How does a protein take hold of a surface crowded with negative charge? The site on this target, the flavoprotein NrdI from the Terrabacteria group, spreads aspartates and glutamates across helices, a strand and a loop, with a histidine and a few nonpolar side chains among them. Carboxylates are costly to pull out of water, so a binder, here a nanobody, must cover the nonpolar patches without stranding the charges beside them. All the structures and binding effects that follow are predicted by computation, and none is measured in a laboratory.

Target: MIVVFDSLTGQCQRFAEKLGVPCIDILDYEPIDEDIFLVTRSWDFGKVTEETKAFLEHEAAKVIGLAVGGNRNWGTNFGAAGDKIHHEYNIELVLKFEGSGFTKDVELVQTWIESYKGRTNK

Starting nanobody: QVQLVESGGGLVQPGRSLRLSCAASGYKLRFWRSAWYRQAPGKQRELVASIRPKGRTEYADSVKGRFTISRDNGKNTVYLQMNSLKPEDTAVYYCNVNSPEYWGQGTQVTVSS

Here is the predicted structure of the unmutated complex.
């Protein structure tokens, strides 16, 4: 399993690095035969980024879950890119987070990842 | 469907230049690593040059200073400028977009007196 992150200001990168799983910038990603946890961001009032769209066009089948960074000041648009990805690709939206994520947010995703590995290690 | 079409190969004398082009469809090169590989008869395919979405390039030691990889995102095309060609550059040159299963058909470069 690897974490692929889409980060503009470094916030999604810092969240991904806290997960304790090998991670790579979406623009440095080279296709690999591994399950992927996606850490992406919302932009422009809840849109999916062009980087994440281009990635999902080819790699969506490997993506087992996602977390989305957002700003709660956007109200109903908070993390809306995550909802759009979930609806289009049927990928589980595990968490919406702010900034680089609170400790509790990181622990939630870590727990989800370990649960997933337990289901697939046989 | 991914398609990669190489062009620009040919027969040239040592010391001359060629420019290879690879037109891509199905992958947006601005978001994916592109590369040129080459394979001479009886040898394994080897990386010649690569370019990443953010513009970072890599070169094989044998071509550094002579070859330049570049990308035109508007044309979705990656180029290899090959200067100061030597007989040892003789090979079939292949375009690849960040996946071991998607290759162009190749273009022959022959450097000979």

Numbering is sequential along each chain, with no antibody scheme. Every swap is in the nanobody, and each mutant is compared with the parent sequence, the best design up to that point.

## Mutant 1

Problem: What happens with Y27T/W32F/N98I, which shrinks two CDR1 aromatics and makes a CDR3 position nonpolar?

Solution: It is predicted to weaken binding greatly. In the parent sequence, Y27 leans on target H58, W32 spans target Y29, P31, F55 and H58, and N98 touches target P31. The mutant has no reliable placement, and the blame cannot be divided among the swaps.

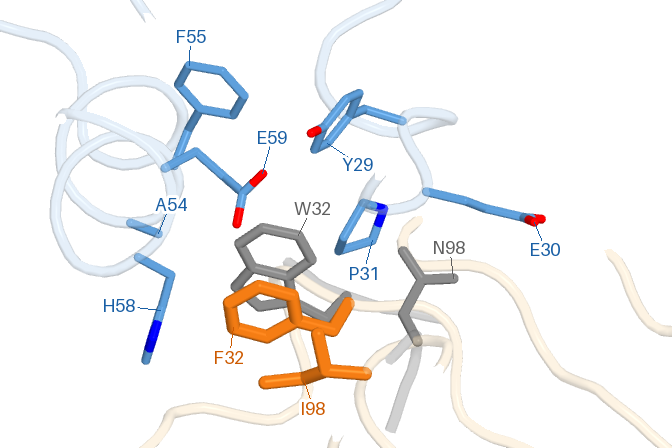
W32F and N98I overlaid on the parent pose near target Y29, P31, F55 and H58, with old side chains gray, new ones orange and target residues blue. These views use one predicted model apiece and draw its polar contacts as dashes; only those that persist from model to model count as bonds in the text.

## Mutant 2

Problem: How does CDR1 respond to Y27N/K28R/R30H?

Solution: The predicted loss is large. Y27 gives up its ring against target H58, and R30, which pairs with target E50, becomes a mostly uncharged histidine. K28 has no regular partner to lose. Either sacrifice could matter, but the new complex is too uncertain to tell.

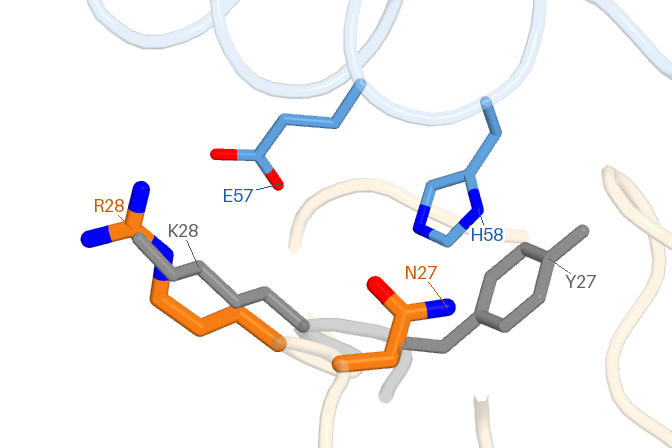
Y27N and K28R overlaid on the parent pose beside target E57 and H58.

## Mutant 3

Problem: What does G26E/Y27M/F31M do by bringing an acid and two flexible chains into CDR1?

Solution: It is predicted to impair binding severely, and no dependable pose emerges. In the parent sequence, the G26 backbone hydrogen-bonds to target H58, Y27 lies against that histidine, and F31 covers target E50, E51 and A54. Methionines may replace flat rings poorly, and an added acid may be unwelcome on an acidic surface.

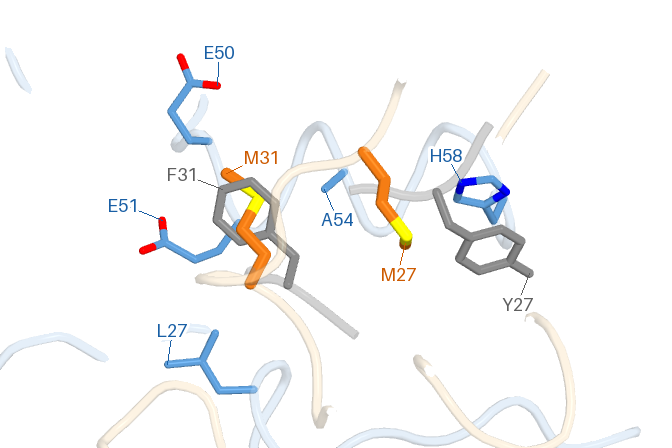
F31M and Y27M with target L27, E50, E51, A54 and H58.

## Mutant 4

Problem: In CDR3, N98Y/E101R adds a ring and reverses a charge. What follows?

Solution: Predicted binding is about unchanged, so the parent sequence stays. Where N98 touches only target P31, Y98 also rests against target H58 and E59, hydrogen-bonding to E59 and to the H58 backbone. Binder Y102 picks up target H58 too, while position 101 has no steady partner before or after. A busier interface need not be a better one.

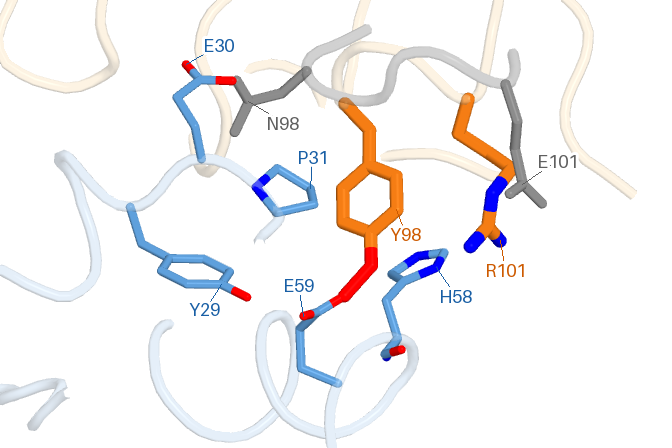
N98Y and E101R with target Y29, E30, P31, H58 and E59.

## Mutant 5

Problem: Y27F removes one hydroxyl from CDR1. What is the effect?

Solution: The mutant is far inferior by the score. Phenylalanine keeps the ring that Y27 sets against target H58, yet the complex cannot be modelled with confidence. No hydrogen bond from that hydroxyl to the target appears in the parent model, so the contacts do not explain this.

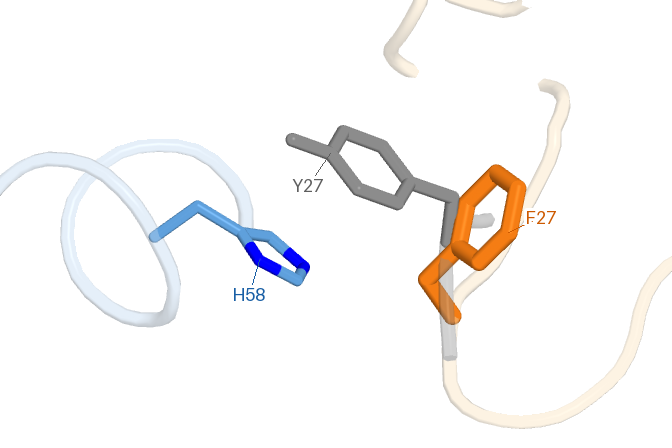
Y27F overlaid on the parent pose next to target H58.

## Mutant 6

Problem: How does W32F/K54R/P100G fare, with one swap in each CDR?

Solution: It is predicted to weaken binding, and its pose is uncertain. W32 has a broad footing between target Y29 and H58, K54 pairs with target D25, and P100 makes no steady contact. A smaller ring or a looser CDR3 might be responsible, but nothing isolates either.

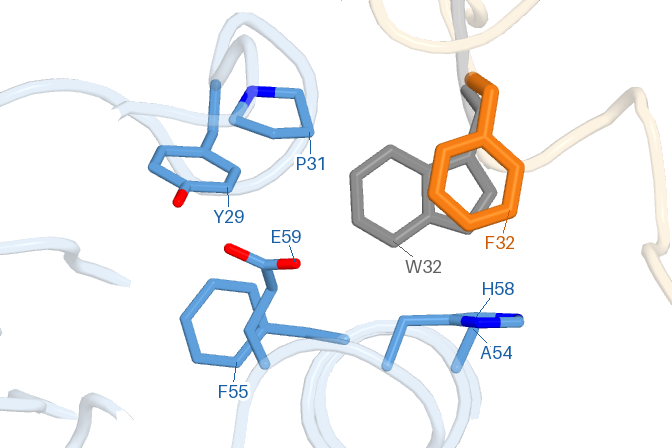
W32F overlaid on the parent pose among target Y29, P31, F55 and H58.

## Mutant 7

Problem: What comes of K54R/S99G/E101R, spanning CDR2 and CDR3?

Solution: It is predicted to strengthen binding, and all three swaps enter the parent sequence. R54 keeps the lysine's salt bridge to target D25 and its contact with target L27, and adds a bridge to target D28, as a broad guanidinium group can. In CDR3, two previously unengaged positions approach the target: G99 grazes its P31, and R101 sits near the like charge of its K62. The extra bridge is a plausible cause, though the credit belongs to the set.

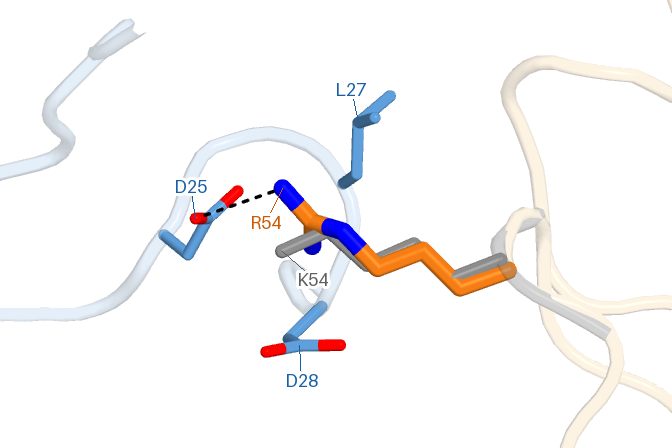
K54R with target D25, L27 and D28.

## Mutant 8

Problem: Where does G26Q/Y27F/P53F, in CDR1 and CDR2, take the design?

Solution: To a large predicted loss, with no trustworthy pose. G26 and Y27 both meet target H58 in the parent sequence, and P53 rests on target L27. Phenylalanine is nonpolar like proline but lacks its backbone constraint, which CDR2 may need. Y27F, already damaging alone, is another suspect.

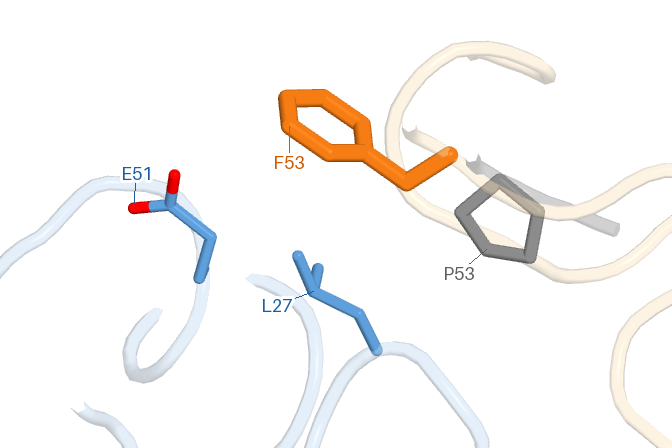
P53F with target L27 and E51.

## Mutant 9

Problem: What if CDR1 carries G26Q/W32M?

Solution: Binding is predicted to weaken sharply. Glutamine restricts the glycine backbone that bonds to target H58, and methionine lacks the wide face that W32 presents to target Y29, P31, F55 and H58. Both are only candidate explanations, since the mutant has no clear docked position.

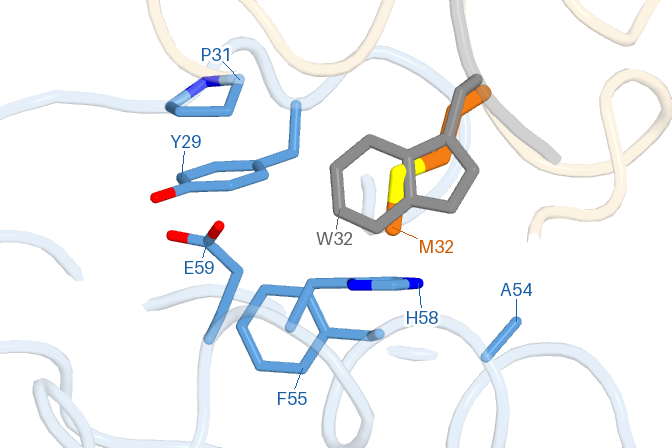
W32M amid target Y29, P31, F55 and H58.

## Mutant 10

Problem: How does Y27H, a smaller and more polar ring in CDR1, compare?

Solution: It is inferior by the score. H27 still lies against target H58 and now hydrogen-bonds to it, as does binder Y102, but the G26 backbone bond to that histidine disappears. The new bonds may not repay that loss and the cost of drawing polar groups out of water.

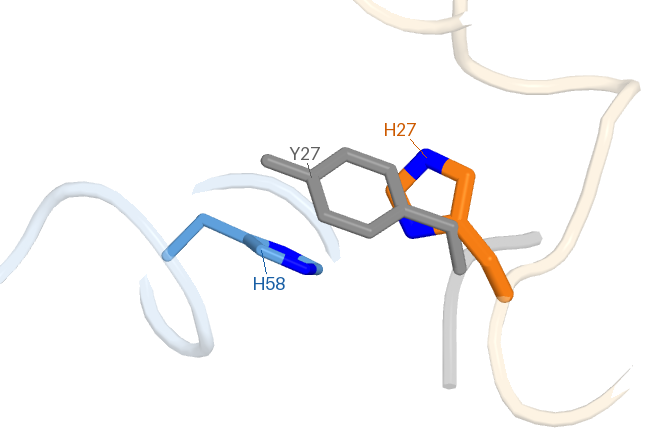
Y27H beside target H58.

## Mutant 11

Problem: G26P/P53A adds a proline to CDR1 and removes one from CDR2. What results?

Solution: The pair is predicted to impair binding badly, leaving the pose unresolved. Proline has no backbone NH and little freedom, so it may disrupt the bond that G26 makes to target H58. Alanine offers target L27 less surface than P53 does. The two effects cannot be separated.

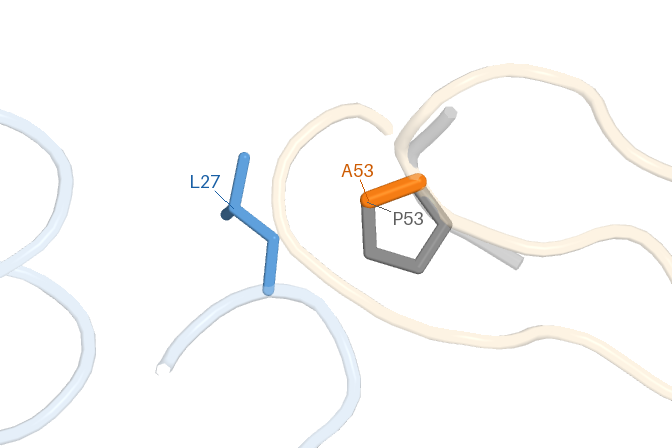
P53A beside target L27.

## Mutant 12

Problem: What does a larger CDR1 ring, Y27W, do?

Solution: The score is essentially level, and the swap is not carried forward. Tryptophan leans on target H58 as tyrosine does, while binder F31 gains a contact with target L27. There seems to be room for bulk here, but no reward for it.

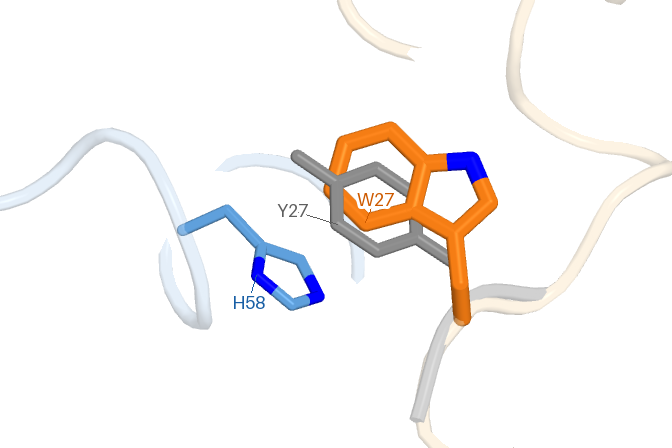
Y27W beside target H58.

## Mutant 13

Problem: What is the effect of shrinking two CDR1 side chains with Y27V/W32F?

Solution: This is a predicted gain, and both swaps join the parent sequence. V27 keeps the contact with target H58. F32 sits on target A54 and H58, giving up the tryptophan's contacts with target Y29, P31 and F55, and the G26 backbone bond is lost. Meanwhile CDR3 engages: N98 hydrogen-bonds to target E59, and P100 and R101 meet target P31.

A slimmer CDR1 may let CDR3 settle closer. W32F also appears in two losing mutants, so its value may depend on the surrounding sequence.

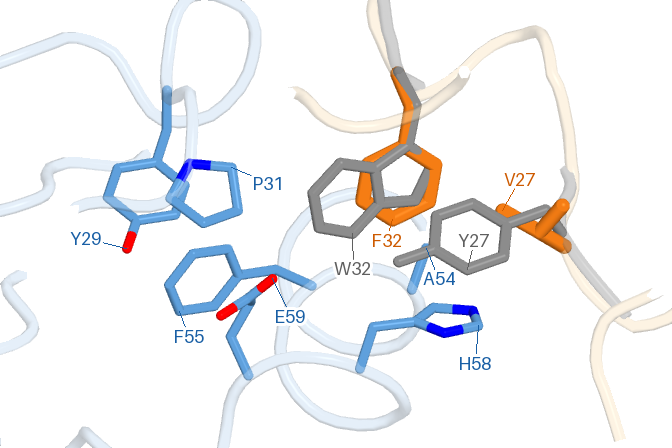
W32F and Y27V with target Y29, P31, A54, F55, H58 and E59.

## Mutant 14

Problem: R101I exchanges a CDR3 charge for a branched hydrocarbon. How does it fare?

Solution: It is predicted to weaken binding greatly. Though close to target K62, R101 now forms a salt bridge with target E59 besides touching target P31. Isoleucine reaches target P31 and H58 but cannot make the bridge. V27 and F32 also lose target H58, and N98 loses its bond to target E59, suggesting that the arginine helps position both loops.

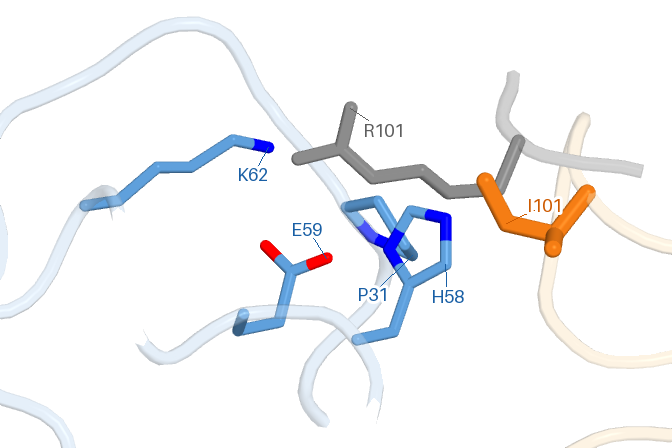
R101I with target P31, H58, E59 and K62.

## Mutant 15

Problem: What happens when F32L makes this CDR1 position aliphatic?

Solution: A large predicted loss follows. F32 lies against target A54 and H58, whereas the leucine mutant finds no convincing pose. Being nonpolar is apparently not enough, and a flat ring may fit this helix face better. That reading also agrees with the loss in the mutant carrying W32M.

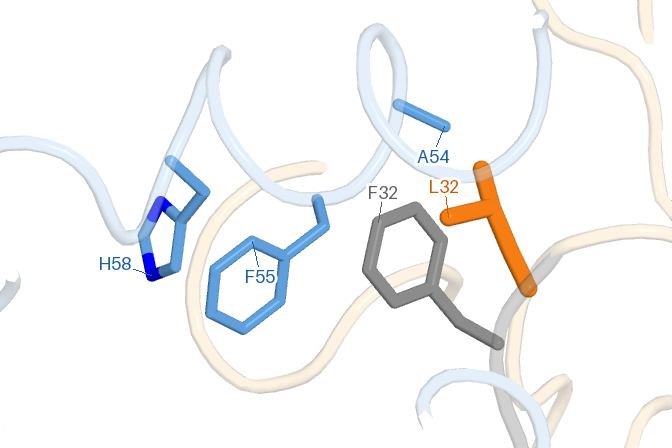
F32L near target A54, F55 and H58.

## Mutant 16

Problem: N98D keeps the shape of a CDR3 side chain and changes its charge. What is the outcome?

Solution: The mutant is far inferior by the score. D98 still touches target P31 but lacks the amide that donates a hydrogen bond to target E59, and the two acids probably repel. V27, F32 and Y102 all lose their packing against target H58, although R101 gains a contact there.

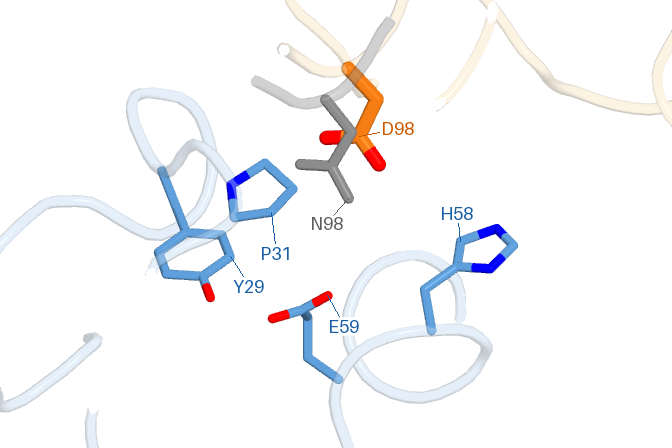
N98D with target Y29, P31, H58 and E59.

## Mutant 17

Problem: How does F31K/R54W/Y102T, touching all three CDRs, turn out?

Solution: It is predicted to impair binding heavily, with no reliable complex. In the parent sequence, F31 covers target L27, E50, E51 and A54, R54 bridges to target D25, and Y102 both touches and hydrogen-bonds to target H58. Lysine might suit the nearby glutamates, but each swap removes a group already in use, and any could be at fault.

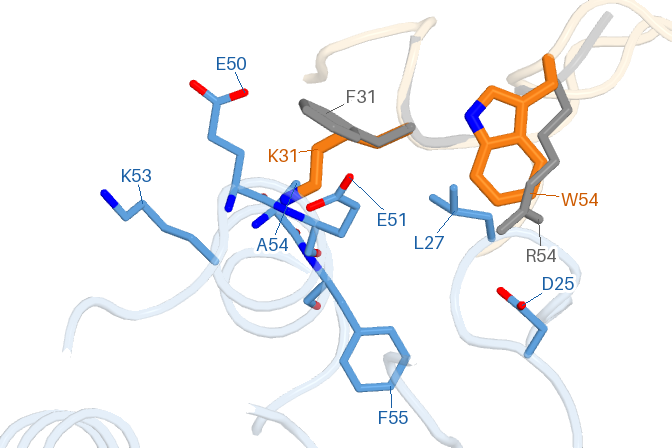
R54W and F31K overlaid on the parent pose near target D25, L27, E50, E51 and A54.

## Mutant 18

Problem: What does N98Y do as a single swap in the present CDR3?

Solution: It is predicted to improve binding and is carried forward. Tyrosine retains the asparagine's contact with target P31 and hydrogen bond to target E59, and extends its packing to target Y29, E30 and E59. The G99 backbone now bonds to target E30, and R101 to the backbone of target H58. Since N98Y/E101R makes little difference to the starting design, the benefit probably depends on the intervening swaps, perhaps through room vacated by W32.

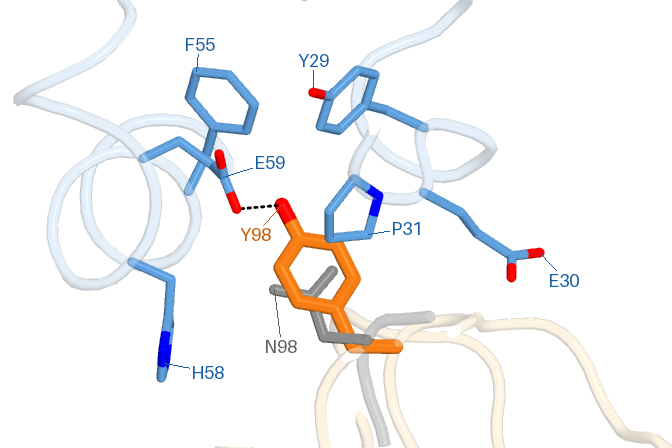
N98Y with target Y29, E30, P31, F55, H58 and E59.

## Mutant 19

Problem: Y98S offers a hydroxyl on a much shorter CDR3 side chain. How does it compare?

Solution: The predicted loss is large. Serine touches only target P31, giving up the packing against target Y29, E30 and E59 and the hydrogen bond to E59. New R101 contacts with target H58 and E59 do not compensate. The tyrosine ring seems to supply both surface and reach.

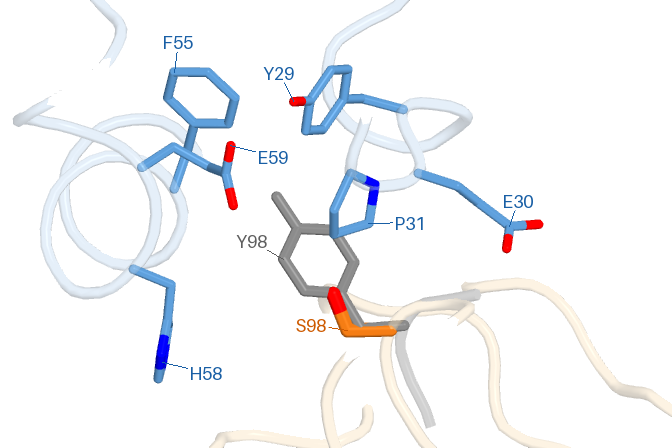
Y98S with target Y29, E30, P31, F55, H58 and E59.

## What the target wants

The best design is mutant 18, which carries Y27V/W32F/K54R/N98Y/S99G/E101R. It is far superior to the start by the score, and its interface is modelled with confidence.

Final nanobody: QVQLVESGGGLVQPGRSLRLSCAASGVKLRFFRSAWYRQAPGKQRELVASIRPRGRTEYADSVKGRFTISRDNGKNTVYLQMNSLKPEDTAVYYCNVYGPRYWGQGTQVTVSS

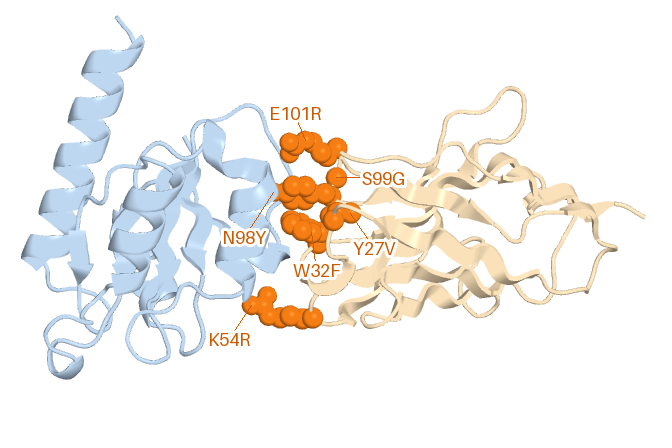
The whole final complex, with the target pale blue, the nanobody pale orange and side chains that differ from the start as orange spheres.

The predictions favor arginines facing the acids: binder R33, R52, R54 and R101 pair with target E30, D28, D25 and E59, respectively. Between these charges they favor rings, with F31 and P53 on target L27, F31 and F32 on target A54, and F32 and Y102 on target H58. Position 98 does best as a tyrosine that covers the target's Y29 to P31 loop and bonds to its E59. Single swaps support the choices at 32, 98 and 101, while the others rest on modelled contacts and combined swaps.

The predictions argue against an aliphatic chain at binder position 32, an acid or a short serine at 98, and a hydrocarbon in place of R101. Every mutant that replaces G26 or P53 also loses, though always with other swaps present. Position 27 follows no simple rule of size or polarity, and its valine is supported only together with F32, so that pair is best kept as a unit.